The target is a regulatory protein from Nocardiopsaceae, or possibly one domain of it.

Target sequence: MRSIPVDTSQMVFIAAGSPRPKVKDRQTGEIKYNADGSPMWQLKVLAQVEDNDAETLLVSFPATNAITARLGTPLTVQGLTAIPWETNGRHGVAFSASSIAPLDLRRAAE

Starting nanobody, numbered sequentially rather than by an antibody scheme: QLQLVETGGGLVKPGGSLRLSCVVSGFTISRSVMAWVRQAPGKELEWVSTIFSPNSLFYYEDSVRGRFTISTDNAKNTLYLQMSSLKPEDTAVYYCARIRGVQSSPNGPLGPWGQGTQVTVSS

Backbone model:
């Protein structure tokens, strides 16, 4: 499985849902954990590159606690990777990040 | 040269209405993610509303949902915030901003700011 670093320098991310725990087993509800022992989460985000139409991404990321992500608020996404997959003739791209956090609203002009 | 100019603030009684305008030059609002933010005296900046113009998506902070409406006039390159049922806690300076990527460090992740427009809700 190959992971591809995504250059986020020209991207805008907006929360498009609430963070949810990533489950390993839907029947038992078992939580998936990162290698460092942190719980894994999934968050739906709107991602825009420059002036293009936004695309909805489902991004997995580790966090000790649920992050605060209010719908429509900007996000900081670090270490975004795209993970192409192919199974049984189906294909797609999974996304993961090292961290997701709410964007700091403090005035940049200072 | 990016410029944003907010207007339309003023003094209103509780329950009143105001329409804020943000005239933008240097970029096209119809292709942008724009936000209204506000700062009450002695408080930190608070997000109010976001419009994702390319996809026609609109988002509101919980305390203003149902009372405020964000919109654009693309022909005038102008962002609006229609405010109704105004309350004393809505008293603040209101700013429009373009949401930009992290690499926009000189202006921060929220792009350049306008001067703001004062809204005062008082009996």

All structures and binding outcomes here are a computer model's predictions, not measurements.

## Design 1: N to G at position 107

The starting nanobody is the first baseline. Its N107, in the CDR3 loop, only grazes target A108, and mutation to glycine removes the side chain. Predicted affinity is essentially unchanged. Glycine keeps the same faint contact, suggesting that the amide contributes little, although binder V33 loses its packing against target I14. The baseline stays.

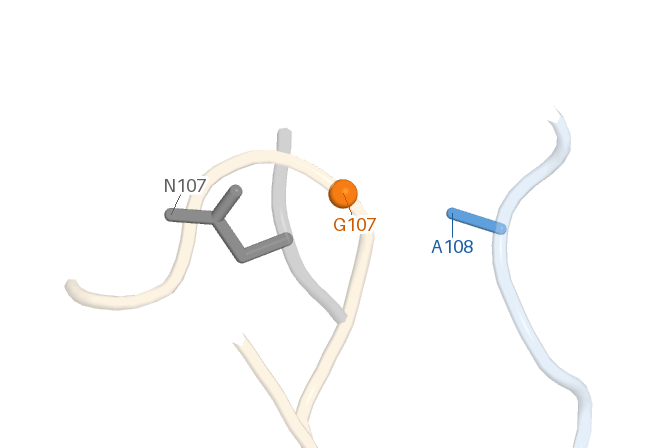
N to G at position 107 near target A108, with the old side chain in gray, the new one in orange and target residues in blue. Throughout, dashed lines are the polar contacts of just the one model drawn; the text goes by what most predictions agree on, which may be fewer bonds.

## Design 2: P to T at position 109

Binder P109, in CDR3, rests against target L103 and is mutated to threonine. The predicted effect is neutral, so the mutation is set aside. Threonine scarcely reaches L103, binder R31 loses a backbone hydrogen bond to target Q48, and binder V33 leaves target I14. None of these contacts appears essential here.

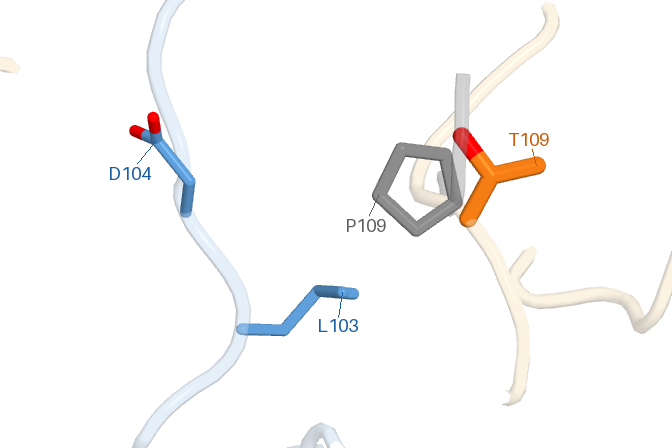
P to T at position 109, beside target L103 and D104.

## Design 3: R to V at position 100

Valine replaces the long, charged R100 of binder CDR3, which brushes target V12. There is no predicted gain or loss, and the baseline stands. Valine meets V12 just as lightly, so added hydrophobicity brings no new packing. Binder R31 loses its bond to target Q48 and its salt bridge to target D53, with no evident net cost.

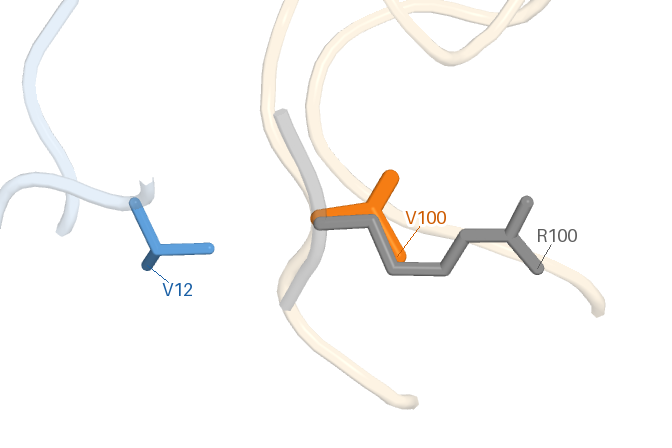
R to V at position 100, near target V12.

## Design 4: G to T at position 108

Binder G108, in CDR3, has no consistent target contact, and this mutation gives it a branched side chain. The design is level with the baseline by the score and is not adopted. Threonine also finds no steady partner, which probably explains the tolerance. Binder V33 again parts from target I14.

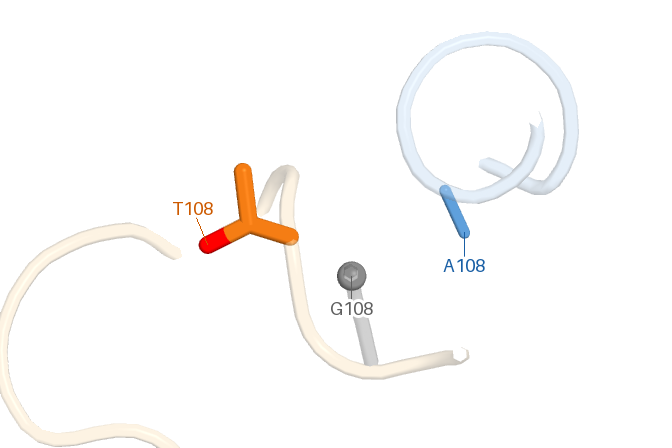
G to T at position 108, shown with target A108.

## Design 5: P to D at position 109

Aspartate puts a negative charge where binder P109 leans on target L103. Predicted affinity holds steady, and proline stays. Like threonine, aspartate keeps only a glancing contact with L103, further evidence that this packing is dispensable.

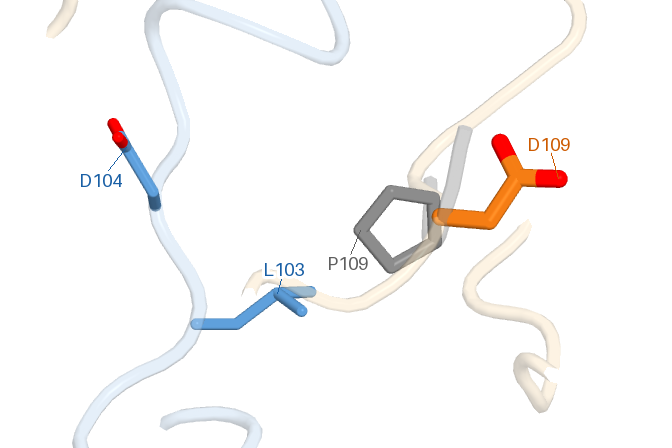
P to D at position 109, beside target L103 and D104.

## Design 6: G to A at position 101

Binder G101, in CDR3, lies in light contact with target S9, M11 and V12. Mutation to alanine adds a methyl group. The design is expected to bind about as well as the baseline and is not carried forward. Alanine does settle against target Q10 and M11, but the added surface is perhaps too small to matter.

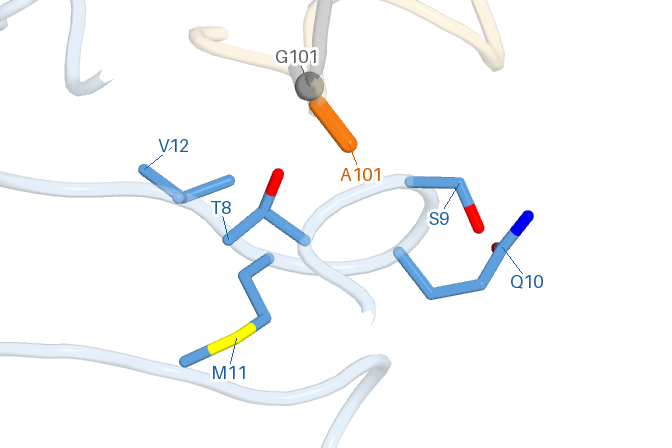
G to A at position 101, along target T8 through V12.

## Design 7: N to F at position 107

An aromatic ring replaces the amide of binder N107, which skims target A108. The predicted effect is negligible, leaving the baseline in place. Despite its size, phenylalanine engages A108 no more closely, as might be expected at an interface edge. Elsewhere, binder S104 gains packing against target Q10 while binder V33 loses target I14.

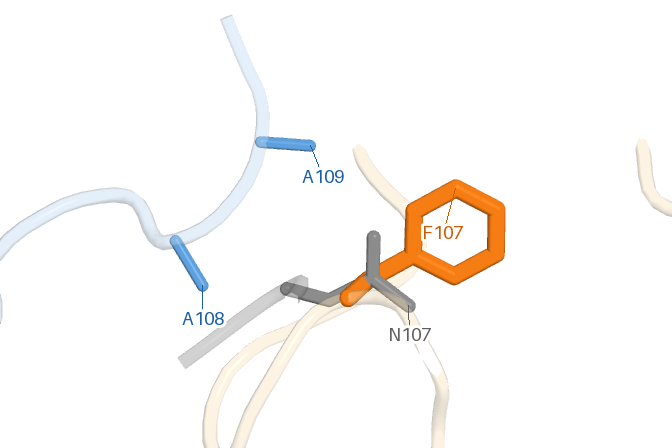
N to F at position 107, near target A108 and A109.

## Design 8: N to S at position 107

Binder N107, with its marginal contact to target A108, now becomes the smaller polar serine. Predicted affinity is neither higher nor lower, so asparagine is retained. Serine forms a backbone hydrogen bond to target R107. Such a bond may add little if it merely replaces one to water.

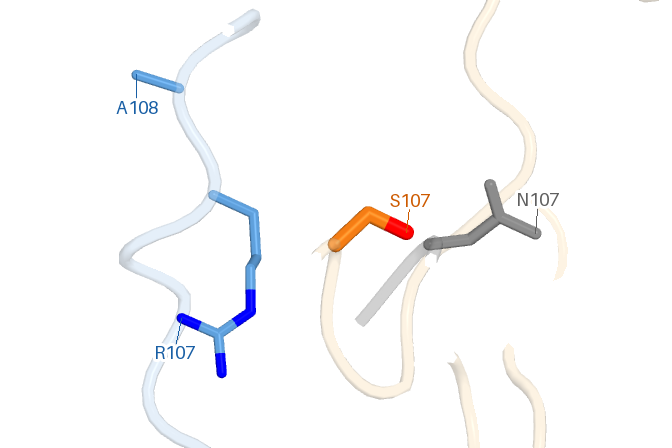
N to S at position 107, beside target R107 and A108.

## Design 9: Y to L at position 59

Binder Y59, in CDR2, lies against target L46, L71 and G72. Mutation to leucine exchanges its ring for a shorter, branched hydrocarbon. The result is a large predicted loss, and the mutation is dropped. The model cannot place this binder reliably, so no new contacts can be described. A reasonable inference is that the patch needs the reach and flat shape of tyrosine, which hydrophobicity alone cannot replace.

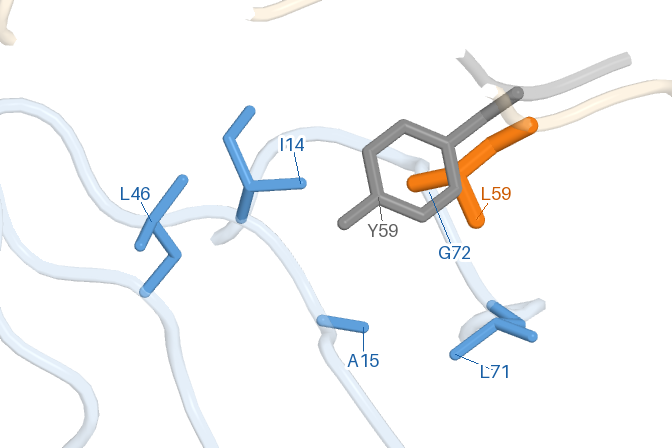
Y to L at position 59, with target residues including L46, L71 and G72.

## Design 10: P to Y at position 54

Tyrosine replaces binder P54, a CDR2 residue in faint contact with target Q48, N52 and D53. The design ties with the baseline by the score and is not kept. The new side chain both packs against and hydrogen bonds to D53, but binder F52 loses its contact with target I14. The two changes may offset each other.

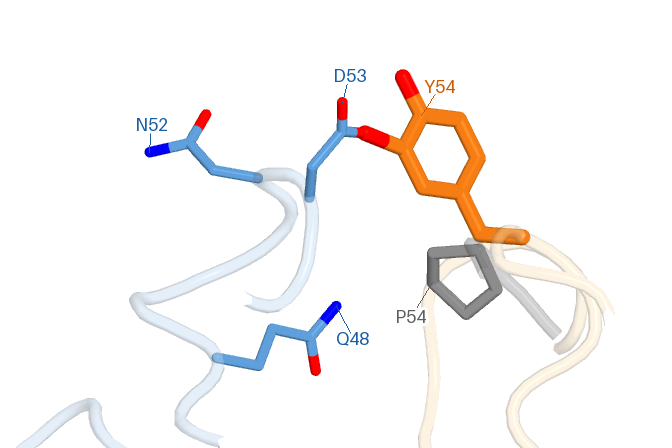
P to Y at position 54, facing target Q48, N52 and D53.

## Design 11: F to L at position 52

Binder F52, in CDR2, spans target I14, L46, Q48 and A54. The mutation substitutes the smaller, still nonpolar leucine. Predicted affinity is much higher, and this design becomes the baseline.

Leucine retains only the packing against hydrophobic I14 and L46. Nearby, binder P54 closes onto target D53, while binder Q103 loses contact with target S9. Leucine may fit the hydrophobic patch with less crowding than the ring, letting CDR2 settle. A residue that touches more of the target is not necessarily the better fit.

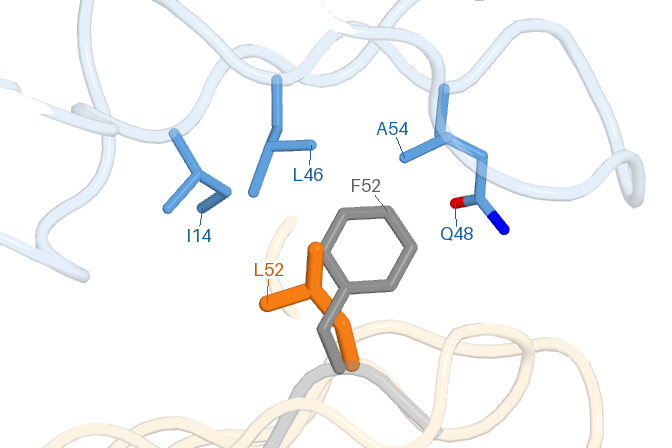
F to L at position 52, among target I14, L46, Q48 and A54.

## Design 12: N to W at position 55

In the new baseline, N55 of binder CDR2 sits against target D53 and A54 and hydrogen bonds to the A54 backbone. With tryptophan in its place, the design is expected to be a much weaker binder and is discarded.

Tryptophan keeps only the packing against D53. Binder R31, in CDR1, also loses its hydrogen bonds to target Q48 and D51 and its salt bridge to D53. The bulky ring probably disrupts this whole polar network, and a new contact between binder W47 and target P74 does not compensate.

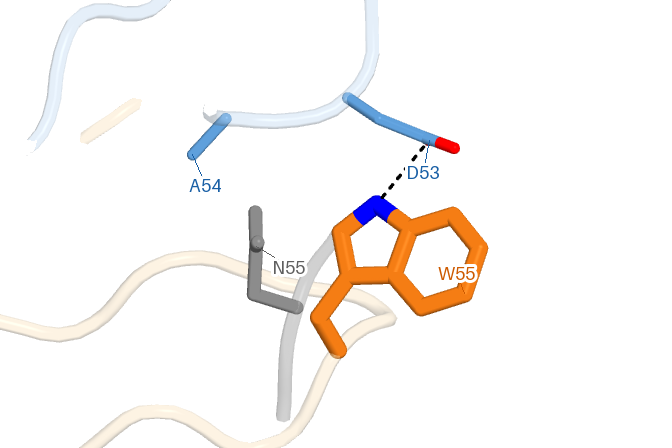
N to W at position 55, beside target D53 and A54.

## Design 13: G to A at position 101

Alanine again replaces binder G101, which grazes target S9, M11 and V12, this time with binder L52 present. Predicted affinity hardly moves, so glycine stays. Alanine meets target Q10 and M11 as before, and binder R98 gains a salt bridge to target D51. The contacts do not explain why these additions bring no benefit.

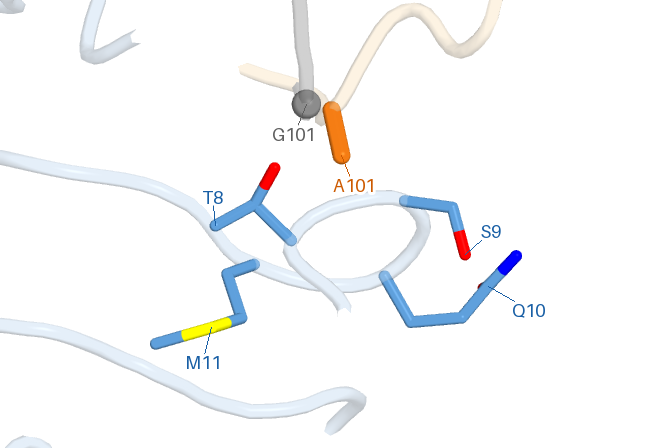
G to A at position 101, along target T8 through M11.

## Design 14: N to E at position 55

Binder N55, which contacts target D53 and bonds to the backbone of target A54, is mutated to the longer, acidic glutamate. The predicted effect is negative, and the baseline is retained.

The hydrogen bond and packing with A54 survive, but the new carboxylate lies close to that of D53, making repulsion a likely cause. Packing also lapses between binder V33 and target I14, binder L52 and target L46, and binder P54 and target D53. Together with the tryptophan result, this suggests a site suited to a compact, neutral side chain.

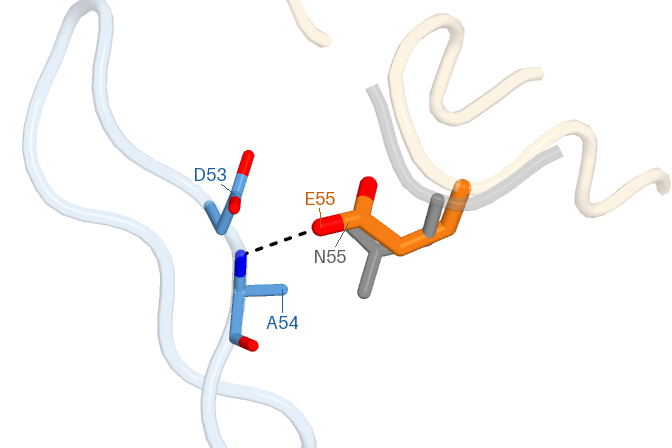
N to E at position 55, beside target D53 and A54.

## Design 15: P to D at position 109

Binder P109 still rests on target L103, and aspartate is now tried in the L52 background. No predicted gain or loss emerges, and the mutation is left out. Aspartate only brushes target L103 and R107, forming no salt bridge, while binder Q103 picks up target T8. The position seems permissive in both backgrounds.

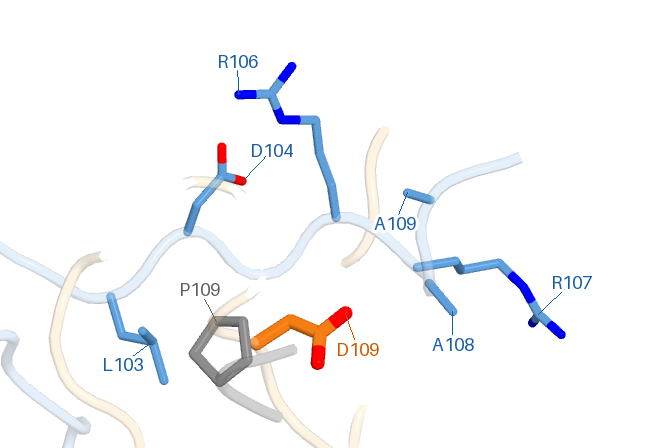
P to D at position 109, with target residues including L103, D104 and R107.

## Design 16: Y to R at position 59

In this baseline, binder Y59 covers target L71 and G72. Mutation to arginine supplies a long, flexible, positively charged chain. Predicted affinity is lower, so tyrosine remains.

Arginine contacts target G72 and T73 and hydrogen bonds to T73, but it also approaches the positive target R70. The binder shifts: its W47 trades target T73 for P74 and a bond to the L103 backbone, and its V37 reaches target L105. Meanwhile binder T50 loses its bond to the target G72 backbone, and binder L52 leaves target I14. Repulsion may contribute, but the earlier leucine result suggests that losing the ring matters in itself.

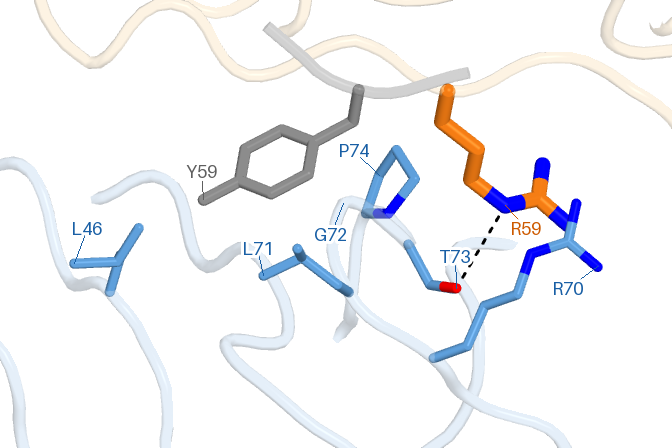
Y to R at position 59, near target L46 and R70 through P74.

## Design 17: L to N at position 110

Binder L110, in CDR3, nestles against target L103 and L105. Asparagine is similar in size but polar. The design is comparable to the baseline by the score and is not taken up. Only slight contacts with target L103, D104 and L105 remain, so this leucine packing apparently contributes less than its chemistry would suggest.

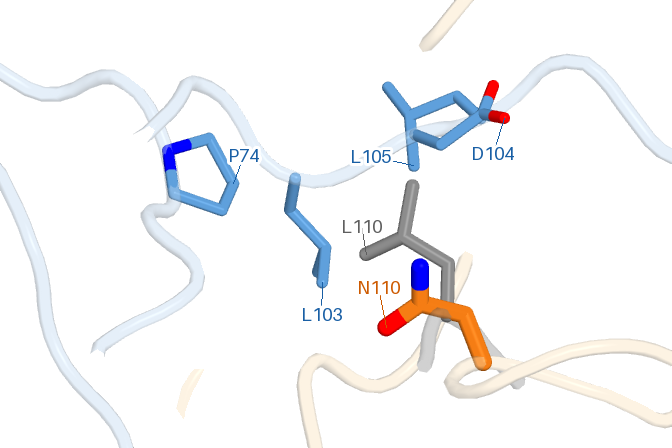
L to N at position 110, near target P74, L103, D104 and L105.

## Design 18: G to P at position 101

Proline replaces the flexible binder G101, which lightly touches target S9, M11 and V12. This brings a predicted gain, and the mutation joins the baseline.

The ring lies against target S9, Q10, M11 and V12, whereas alanine packs against only Q10 and M11. That broader fit may explain the difference. Proline also restricts the backbone, which could reduce the cost of ordering CDR3 on binding, but these designs cannot separate the two effects.

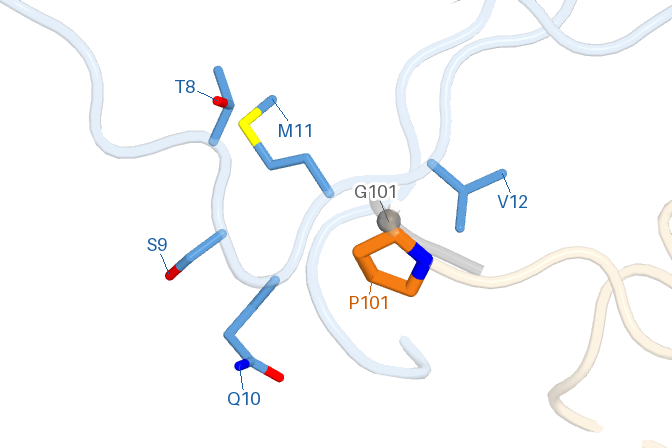
G to P at position 101, along target T8 through V12.

## What the target favors

The best design overall carries F to L at position 52 and G to P at position 101. Its predicted affinity is much higher than that of the starting nanobody, although confidence in the modelled interface is moderate.

Final sequence: QLQLVETGGGLVKPGGSLRLSCVVSGFTISRSVMAWVRQAPGKELEWVSTILSPNSLFYYEDSVRGRFTISTDNAKNTLYLQMSSLKPEDTAVYYCARIRPVQSSPNGPLGPWGQGTQVTVSS

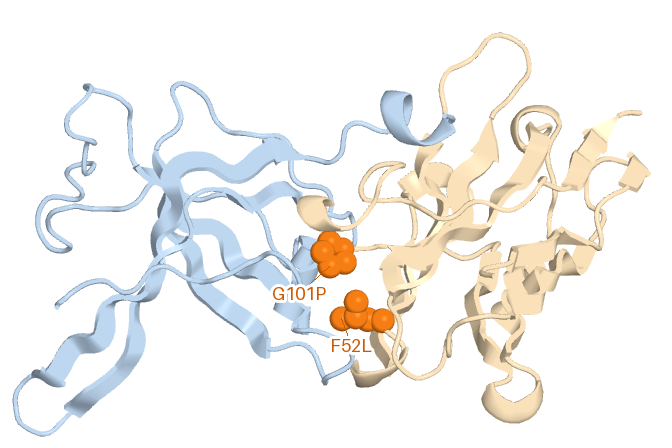
The final complex, with the target in pale blue, the binder in pale orange and the mutated side chains, L52 and P101, as orange spheres.

The predictions favor a closely fitted CDR2. They prefer leucine to phenylalanine at binder position 52, against target I14 and L46. At position 55 they favor compact, neutral asparagine, bonding to the target A54 backbone, and at position 59 the tyrosine ring, covering target L71 and G72. In CDR3, proline at position 101 suits the target stretch from S9 to V12. Binder R31, W47, T50 and I99 also line the modelled interface, but no mutation tests them directly.

The predictions argue against great bulk or negative charge at position 55, next to target D53, and against a shorter aliphatic or positively charged residue at position 59, near target R70. The mutations tried at binder positions 54, 100 and 107 through 110 make little difference, even when they add a hydrogen bond. Predicted affinity for this target appears to depend mainly on matching shape and charge at binder positions 52, 55, 59 and 101.